The target was the quinol monooxygenase YgiN from Pseudomonadota.

Target sequence: MLFTIATIKAKAGSEAEFEAAAQELAKAVNANEPGCLQYVLCKGEEPSTFVFVESYKDAEAVEAHRKSDHFRTLGRAMGAFMDGPPSIQRLTAA

Starting minibinder sequence: SQQEQQHQREVEDLEQQLANAKENYEDMEFWLDFMQYSLKGMEGASGGLIAKERRIIAETYAAMAKTQAKIDRLAVALAAKRAQ

In silico complex, binder last:
Amino acid sequence: MLFTIATIKAKAGSEAEFEAAAQELAKAVNANEPGCLQYVLCKGEEPSTFVFVESYKDAEAVEAHRKSDHFRTLGRAMGAFMDGPPSIQRLTAA
Amino acid sequence: SQQEQQHQREVEDLEQQLANAKENYEDMEFWLDFMQYSLKGMEGASGGLIAKERRIIAETYAAMAKTQAKIDRLAVALAAKRAQ
Repeated sequence: MLFTIATIKAKAGSEAEFEAAAQELAKAVNANEPGCLQYVLCKGEEPSTFVFVESYKDAEAVEAHRKSDHFRTLGRAMGAFMDGPPSIQRLTAA
Repeated sequence: SQQEQQHQREVEDLEQQLANAKENYEDMEFWLDFMQYSLKGMEGASGGLIAKERRIIAETYAAMAKTQAKIDRLAVALAAKRAQ
């Protein structure tokens, strides 16, 4: 089981727009990716900070996520509201 | 033998580091695409907003170049370790 923690800072003043776009992505992932076991948008403690908490059954599920049309389309929608690239941690279940 | 097992663990560690670096590069490609798409949509935005977006894109390109250099170094290190 593979985990991704993606920390994203939204542009100041666009936090609501980022959250809405990011929730649409999470909805699409949970509806369309059976290999994605968890895909949850969380609010971070710092201002304008959001965290995706993701888990996948295997590497093929991660690749399916990256190649999905909904990731590309909805990721582009989120990109307008991001204040930099995500900080990504990749973890394997202990 | 223990020496063979230790060598194999070191090879596998380098293989994992290389795979992770390649995955990091691929992730940056997706995020770069998302930001470039956002920049295209900024016609008519303030010069300050456009300049910030171009800076974020430039920082991402710089990070991708550093990651490519790391991939290249890990590939050399892995080849050298396998030759032992």

All structures and changes in binding described here were computed, and none was measured.

Trial 1 applied p.Glu23Lys to the starting binder, which served as the working design, and the modelled interaction got weaker. Glu23, in the binder's first helix, had rested against the target's Arg66 and Arg90 and formed salt bridges with them. The lysine variant could not be placed reliably, so its contacts were unknown. A positive charge facing these arginines was a likely source of repulsion, and the swap was dropped.

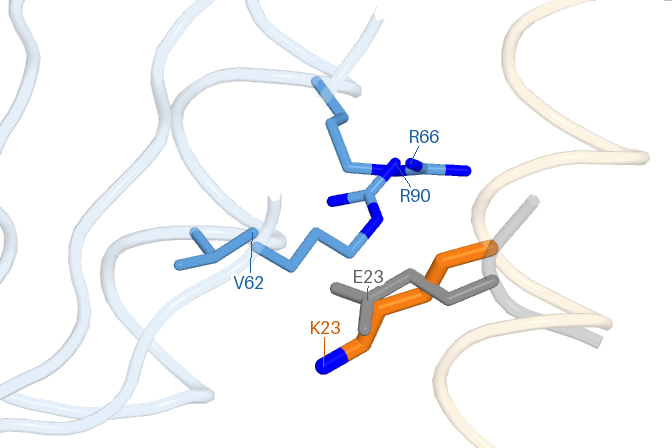
The p.Glu23Lys swap, with the old side chain in gray, the new one in orange, and target residues Val62, Arg66 and Arg90 in blue. Here and below, any dashes link polar atoms that lie close in one sampled model; the text goes by what most predictions agree on, which may be fewer bonds.

In trial 2, p.Phe34His left the modelled interaction about as strong as before. The first-helix phenylalanine had lain against the target's Phe71, Arg72, Gly75 and Arg76. Histidine touched Arg76 and Gly79 of the same target helix and hydrogen-bonded to its backbone at Ala80. Elsewhere, salt bridges from binder Glu23 to target Arg66 and from binder Asp33 to target Arg76 disappeared, while the binder's Phe30 and Trp31 gained packing. These gains and losses may have cancelled out, and Phe34 stayed.

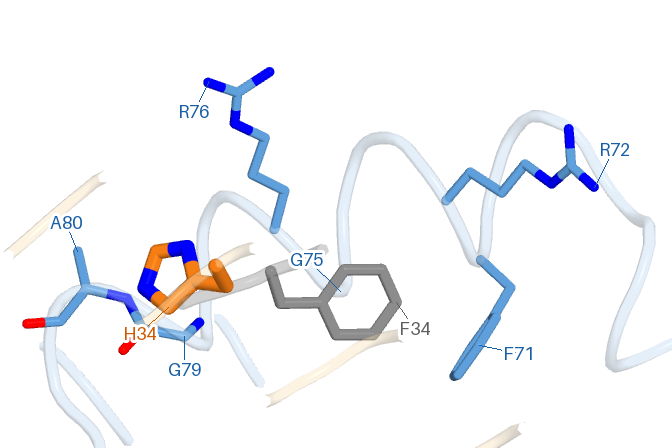
The p.Phe34His swap beside target residues Phe71, Arg72, Gly75, Arg76, Gly79 and Ala80.

Trial 3, p.Tyr37Asp, made no appreciable difference to the modelled interaction. Tyr37, a turn farther along the binder's first helix, had leaned on the target's Arg76, and aspartate formed a salt bridge with that residue instead. Arginine offers both a surface for packing and a charge for pairing, so one kind of contact plausibly stood in for the other. The working design kept its tyrosine.

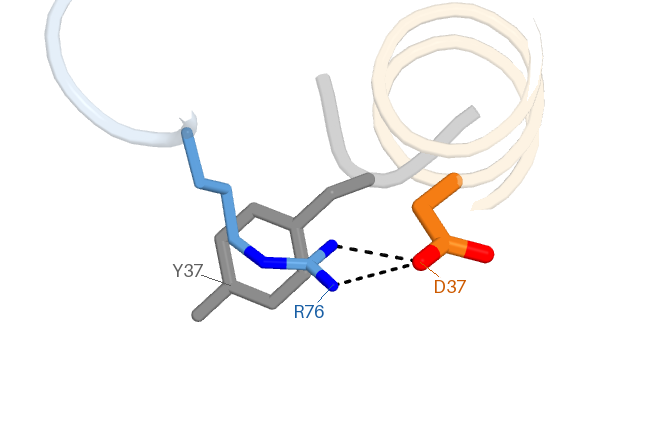
A close view of p.Tyr37Asp with the target's Arg76.

With p.Asn20Phe in trial 4, the strength of the modelled interaction was essentially unchanged. Asn20 of the binder's first helix had only grazed the target's Arg90, whereas phenylalanine settled against it. The same salt bridges that vanished in trial 2 were lost here, which may have offset the added packing. The swap was not carried forward.

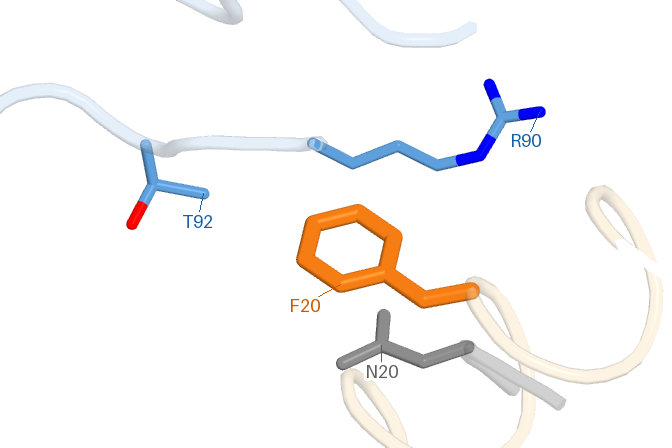
Target residues Arg90 and Thr92 near the p.Asn20Phe swap.

Trial 5 introduced p.Trp31Asp, which weakened the modelled interaction. From the binder's first helix, the tryptophan had covered a nonpolar patch formed by the target's Met78, Met82 and Pro86. No dependable bound arrangement emerged for the variant. A short, charged side chain would probably cover little of this patch and pay a penalty for leaving water, and Trp31 was retained.

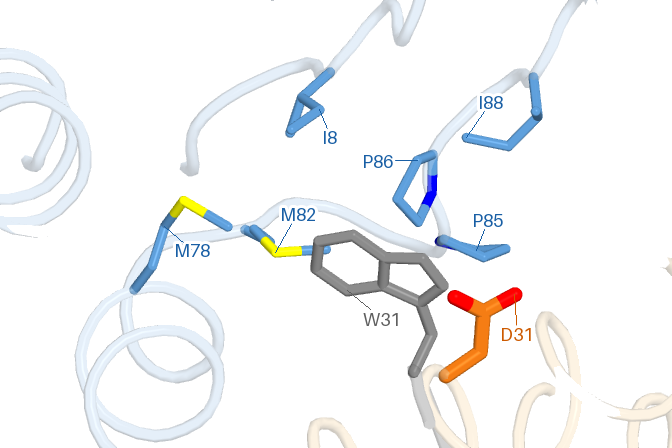
The p.Trp31Asp swap among target residues Ile8, Met78, Met82, Pro85, Pro86 and Ile88.

After p.Tyr37Trp in trial 6, the modelled interaction was weaker. The binder's tyrosine had contacted target Arg76, but the position of the tryptophan variant was too uncertain for a comparison. Since aspartate had been tolerated here, loss of the tyrosine itself was an unlikely cause. The larger ring system may have been hard to accommodate, and it was rejected.

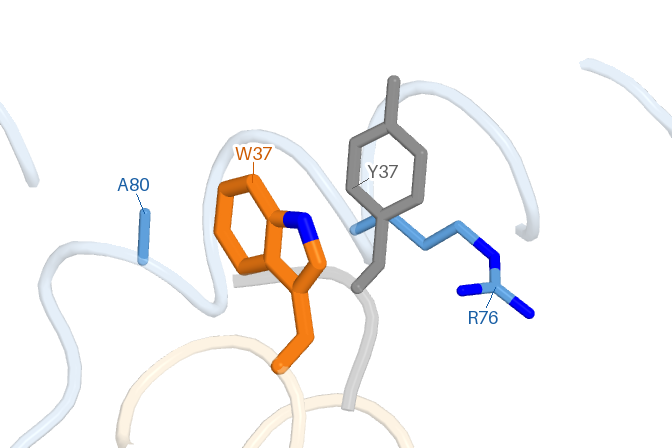
The p.Tyr37Trp swap, drawn with target residues Arg76 and Ala80.

Trial 7 tested p.Asp27Phe and gave a weaker modelled interaction. Asp27, in the binder's first helix, had formed salt bridges with the target's Arg66 and Arg90. The prediction did not settle on a placement for the variant. Phenylalanine removed a negative charge and added bulk near the arginines, and either change could have been responsible. The aspartate remained.

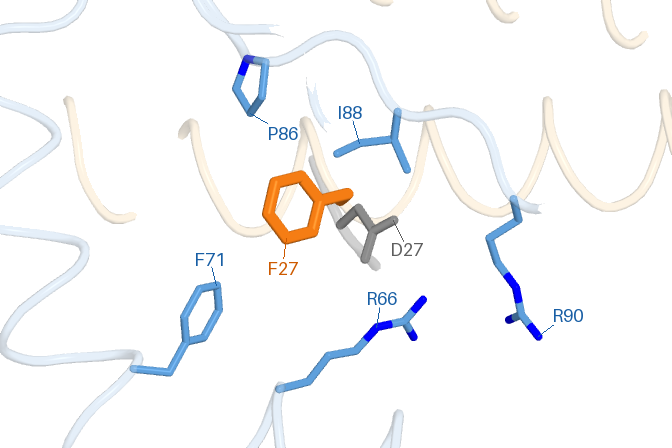
Target residues Arg66, Phe71, Pro86, Ile88 and Arg90 around p.Asp27Phe.

In trial 8, the swap was p.Glu26Asp, and the modelled interaction lost strength. The first-helix glutamate had paired with the target's Arg66 while lying near the like charge of the target's Glu63. Aspartate has the same charge on a chain shorter by one carbon, so reach may have mattered, although there was no trustworthy structure in which to check this. Glu26 stayed in the working design.

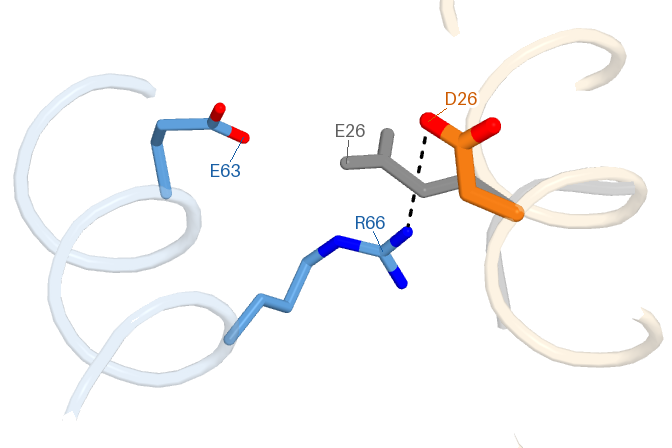
The p.Glu26Asp swap with the target's Glu63 and Arg66.

Trial 9, p.Asp33Trp, made the modelled interaction much weaker. Asp33 of the binder's first helix had formed a salt bridge with target Arg76, and the variant had no well-defined position on the target. That bridge had also disappeared in trials 2 and 4 without an overall penalty, so its loss alone seemed insufficient. The bulk of tryptophan may have interfered, but the contacts did not explain the size of the drop. The swap was discarded.

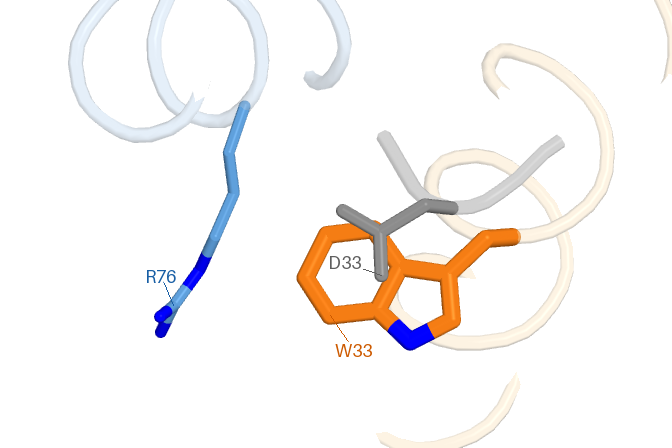
The target's Arg76 alongside the p.Asp33Trp swap.

Under p.Ile50Lys in trial 10, the modelled interaction held roughly steady. Position 50 lay in the binder's second helix, and neither side chain made lasting contact with the target. This probably explained why so large a change in chemistry mattered so little. The working design was still the starting sequence.

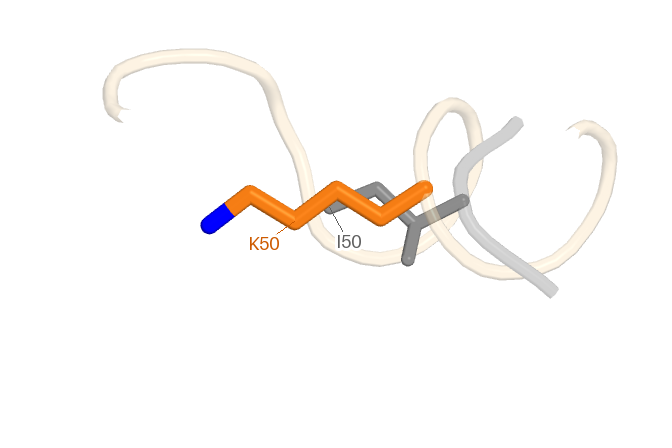
The p.Ile50Lys swap, with no target residue near enough to be drawn.

Trial 11 introduced p.Glu23Leu, and the modelled interaction got stronger. Leucine gave up glutamate's salt bridges but still lay against the target's Arg66 and Arg90. Nearby, binder Phe30 gained contact with target Arg72, and binder Trp31 with target Gly75 and Pro85, while binder Phe34 lost touch with target Phe71 and Arg72. The binder's Glu26 also no longer sat close to the target's Glu63.

With the binder's Glu26 and Asp27 already supplying negative charge, position 23 may have been better used for nonpolar packing against the long arginine side chains. That reading also fitted the poor result with lysine, whose hydrocarbon chain ends in a positive charge. Leu23 became part of the working design.

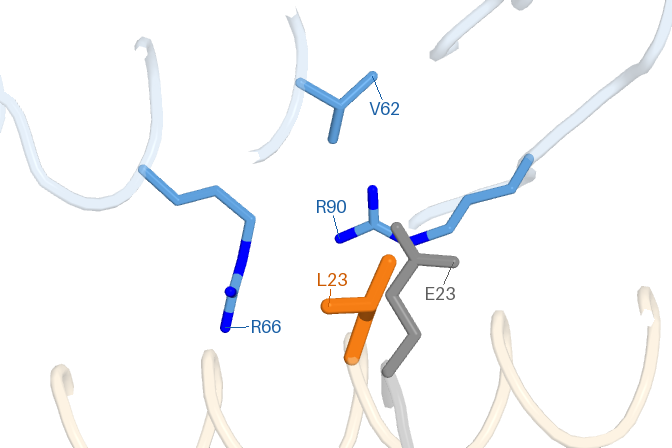
A close view of p.Glu23Leu with target residues Val62, Arg66 and Arg90.

Trial 12 repeated p.Glu26Asp, now alongside the binder's Leu23, and weakened the modelled interaction. This time the variant's contacts could be read, and aspartate kept the salt bridge to target Arg66. The contacts therefore did not account for the loss, though the longer glutamate may have made the bridge with better geometry. Glu26, favored in both backgrounds, was kept.

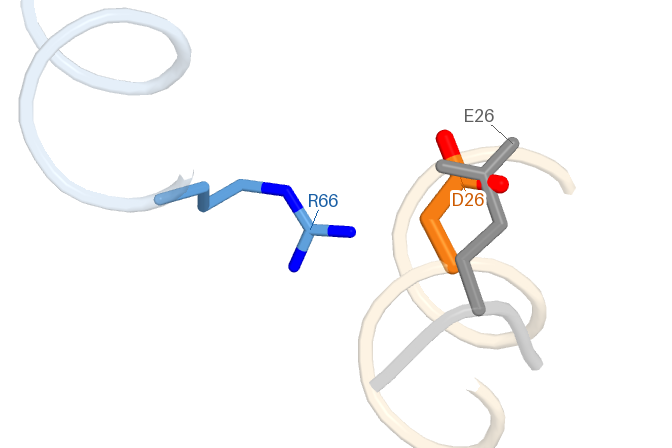
The p.Glu26Asp swap next to the target's Arg66.

In trial 13, p.Leu23Ala produced a weaker modelled interaction. Alanine still touched the target's Arg90 and gained a backbone hydrogen bond with it, but leucine's packing against the target's Arg66 was gone. This suggested that the benefit of leucine depended on its size as well as its lack of charge. The working design retained Leu23.

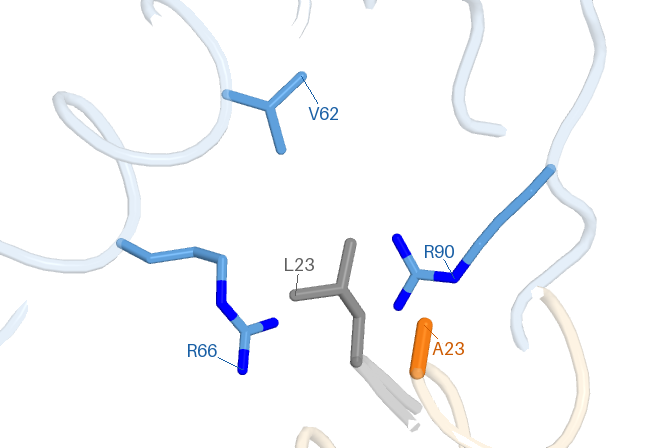
Target residues Val62, Arg66 and Arg90 around the p.Leu23Ala swap.

With p.Lys52Gln in trial 14, the modelled interaction became much stronger. Lys52, in the binder's second helix, had made only glancing contact with the target's Lys11, Ala12 and Asp83. Glutamine rested against target Lys11. A neutral, polar side chain could presumably approach that lysine without the repulsion felt by another positive charge, although the change in contacts was modest for so large a gain. Gln52 joined Leu23 in the working design.

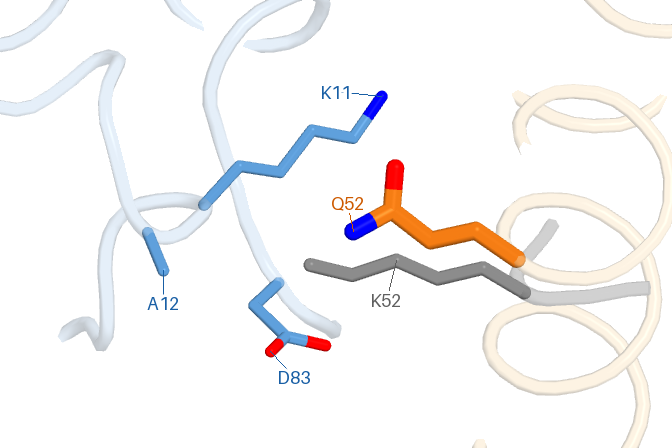
The p.Lys52Gln swap with target residues Lys11, Ala12 and Asp83.

Trial 15 tested p.Glu53Leu, which left the modelled interaction far weaker. The second-helix glutamate had formed a salt bridge with the target's Lys11, whereas leucine found no stable partner. Binder Asn24 also lost contact with target Ile88, and binder Met35 with target Gly84 and Pro85, although binder Ile56 gained contact with Gly84.

The same exchange had helped at binder position 23, where leucine kept its packing and neighboring acids still paired with the arginines. At position 53, the contact apparently depended on the charge itself, and glutamate was retained.

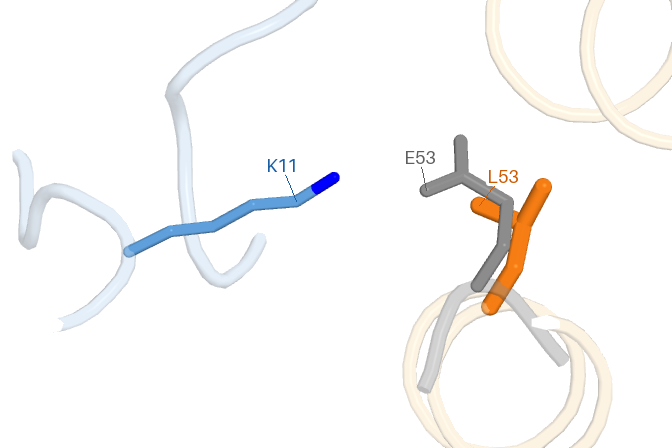
A close view of p.Glu53Leu and the target's Lys11.

In trial 16, p.Trp31Phe weakened the modelled interaction. The binder's tryptophan had spanned target Gly75, Met78, Met82, Pro85 and Pro86. Phenylalanine kept Met82 and Pro85 and added Gly84, but no longer reached the rest. Binder Phe34 also lost contact with target Gly79 and Ala80, and gains elsewhere, including a salt bridge from binder Asp33 to target Arg76, did not compensate. Together with the aspartate result, this suggested that the patch needed a broad side chain as well as a nonpolar one. Trp31 stayed.

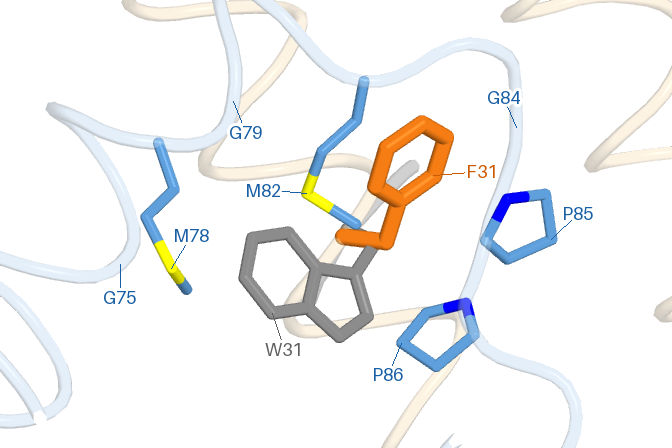
The p.Trp31Phe swap among target residues Gly75, Met78, Gly79, Met82, Gly84, Pro85 and Pro86.

Trial 17, p.Met35Phe, strengthened the modelled interaction. From the binder's first helix, both methionine and phenylalanine lay against Gly84 and Pro85 in a target loop, so no new partner explained the gain. Glycine leaves the backbone exposed and proline presents a nonpolar ring, and a flat, less flexible aromatic side chain may have fitted that surface better. The swap was carried forward.

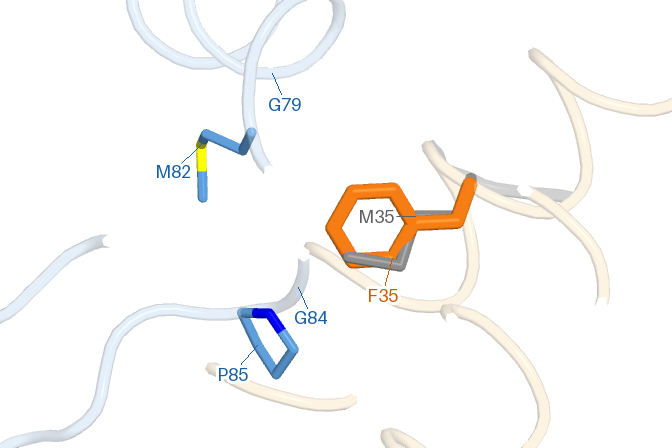
Target residues Gly79, Met82, Gly84 and Pro85 beside p.Met35Phe.

The best design overall carried p.Glu23Leu + p.Lys52Gln + p.Met35Phe. Its modelled interaction was much stronger than that of the starting binder, and its interface was predicted with confidence.

Final sequence: SQQEQQHQREVEDLEQQLANAKLNYEDMEFWLDFFQYSLKGMEGASGGLIAQERRIIAETYAAMAKTQAKIDRLAVALAAKRAQ

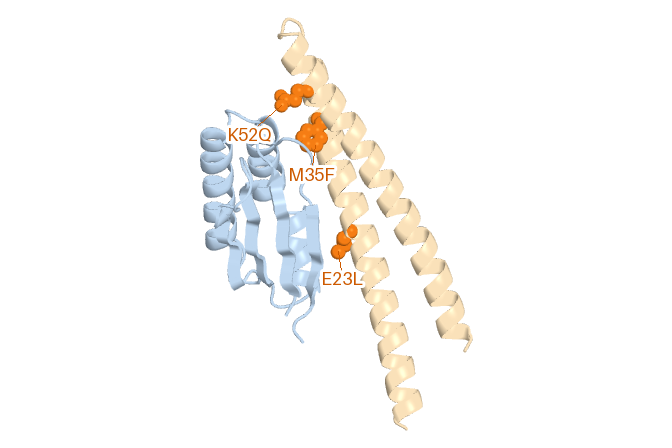
The whole final complex, with the target in pale blue, the binder in pale orange, and the side chains that differ from the start as orange spheres.

Taken together, the predictions favored a binder that met the target's Arg66 and Arg90 with both charge and packing. On the binder, Glu26 and Asp27 supplied the salt bridges, Asn24 added a hydrogen bond, and leucine suited position 23 better than glutamate, lysine or alanine. Along the target surface from Phe71 to Pro86, they favored an aromatic face made of the binder's Phe30, Trp31, Phe34 and Phe35. Tryptophan was preferred at 31 and phenylalanine at 35, histidine was tolerated at 34, and position 30 was not varied. Beside the target's Lys11, the preferred binder pair was a neutral, polar Gln52 and an acidic Glu53.

The binder changes to avoid, according to the predictions, were a positive charge at 23 or 52, a smaller side chain in place of Leu23, Glu26 or Trp31, a large nonpolar residue in place of the acid at 27 or 53, and tryptophan at 33 or 37, next to the target's Arg76.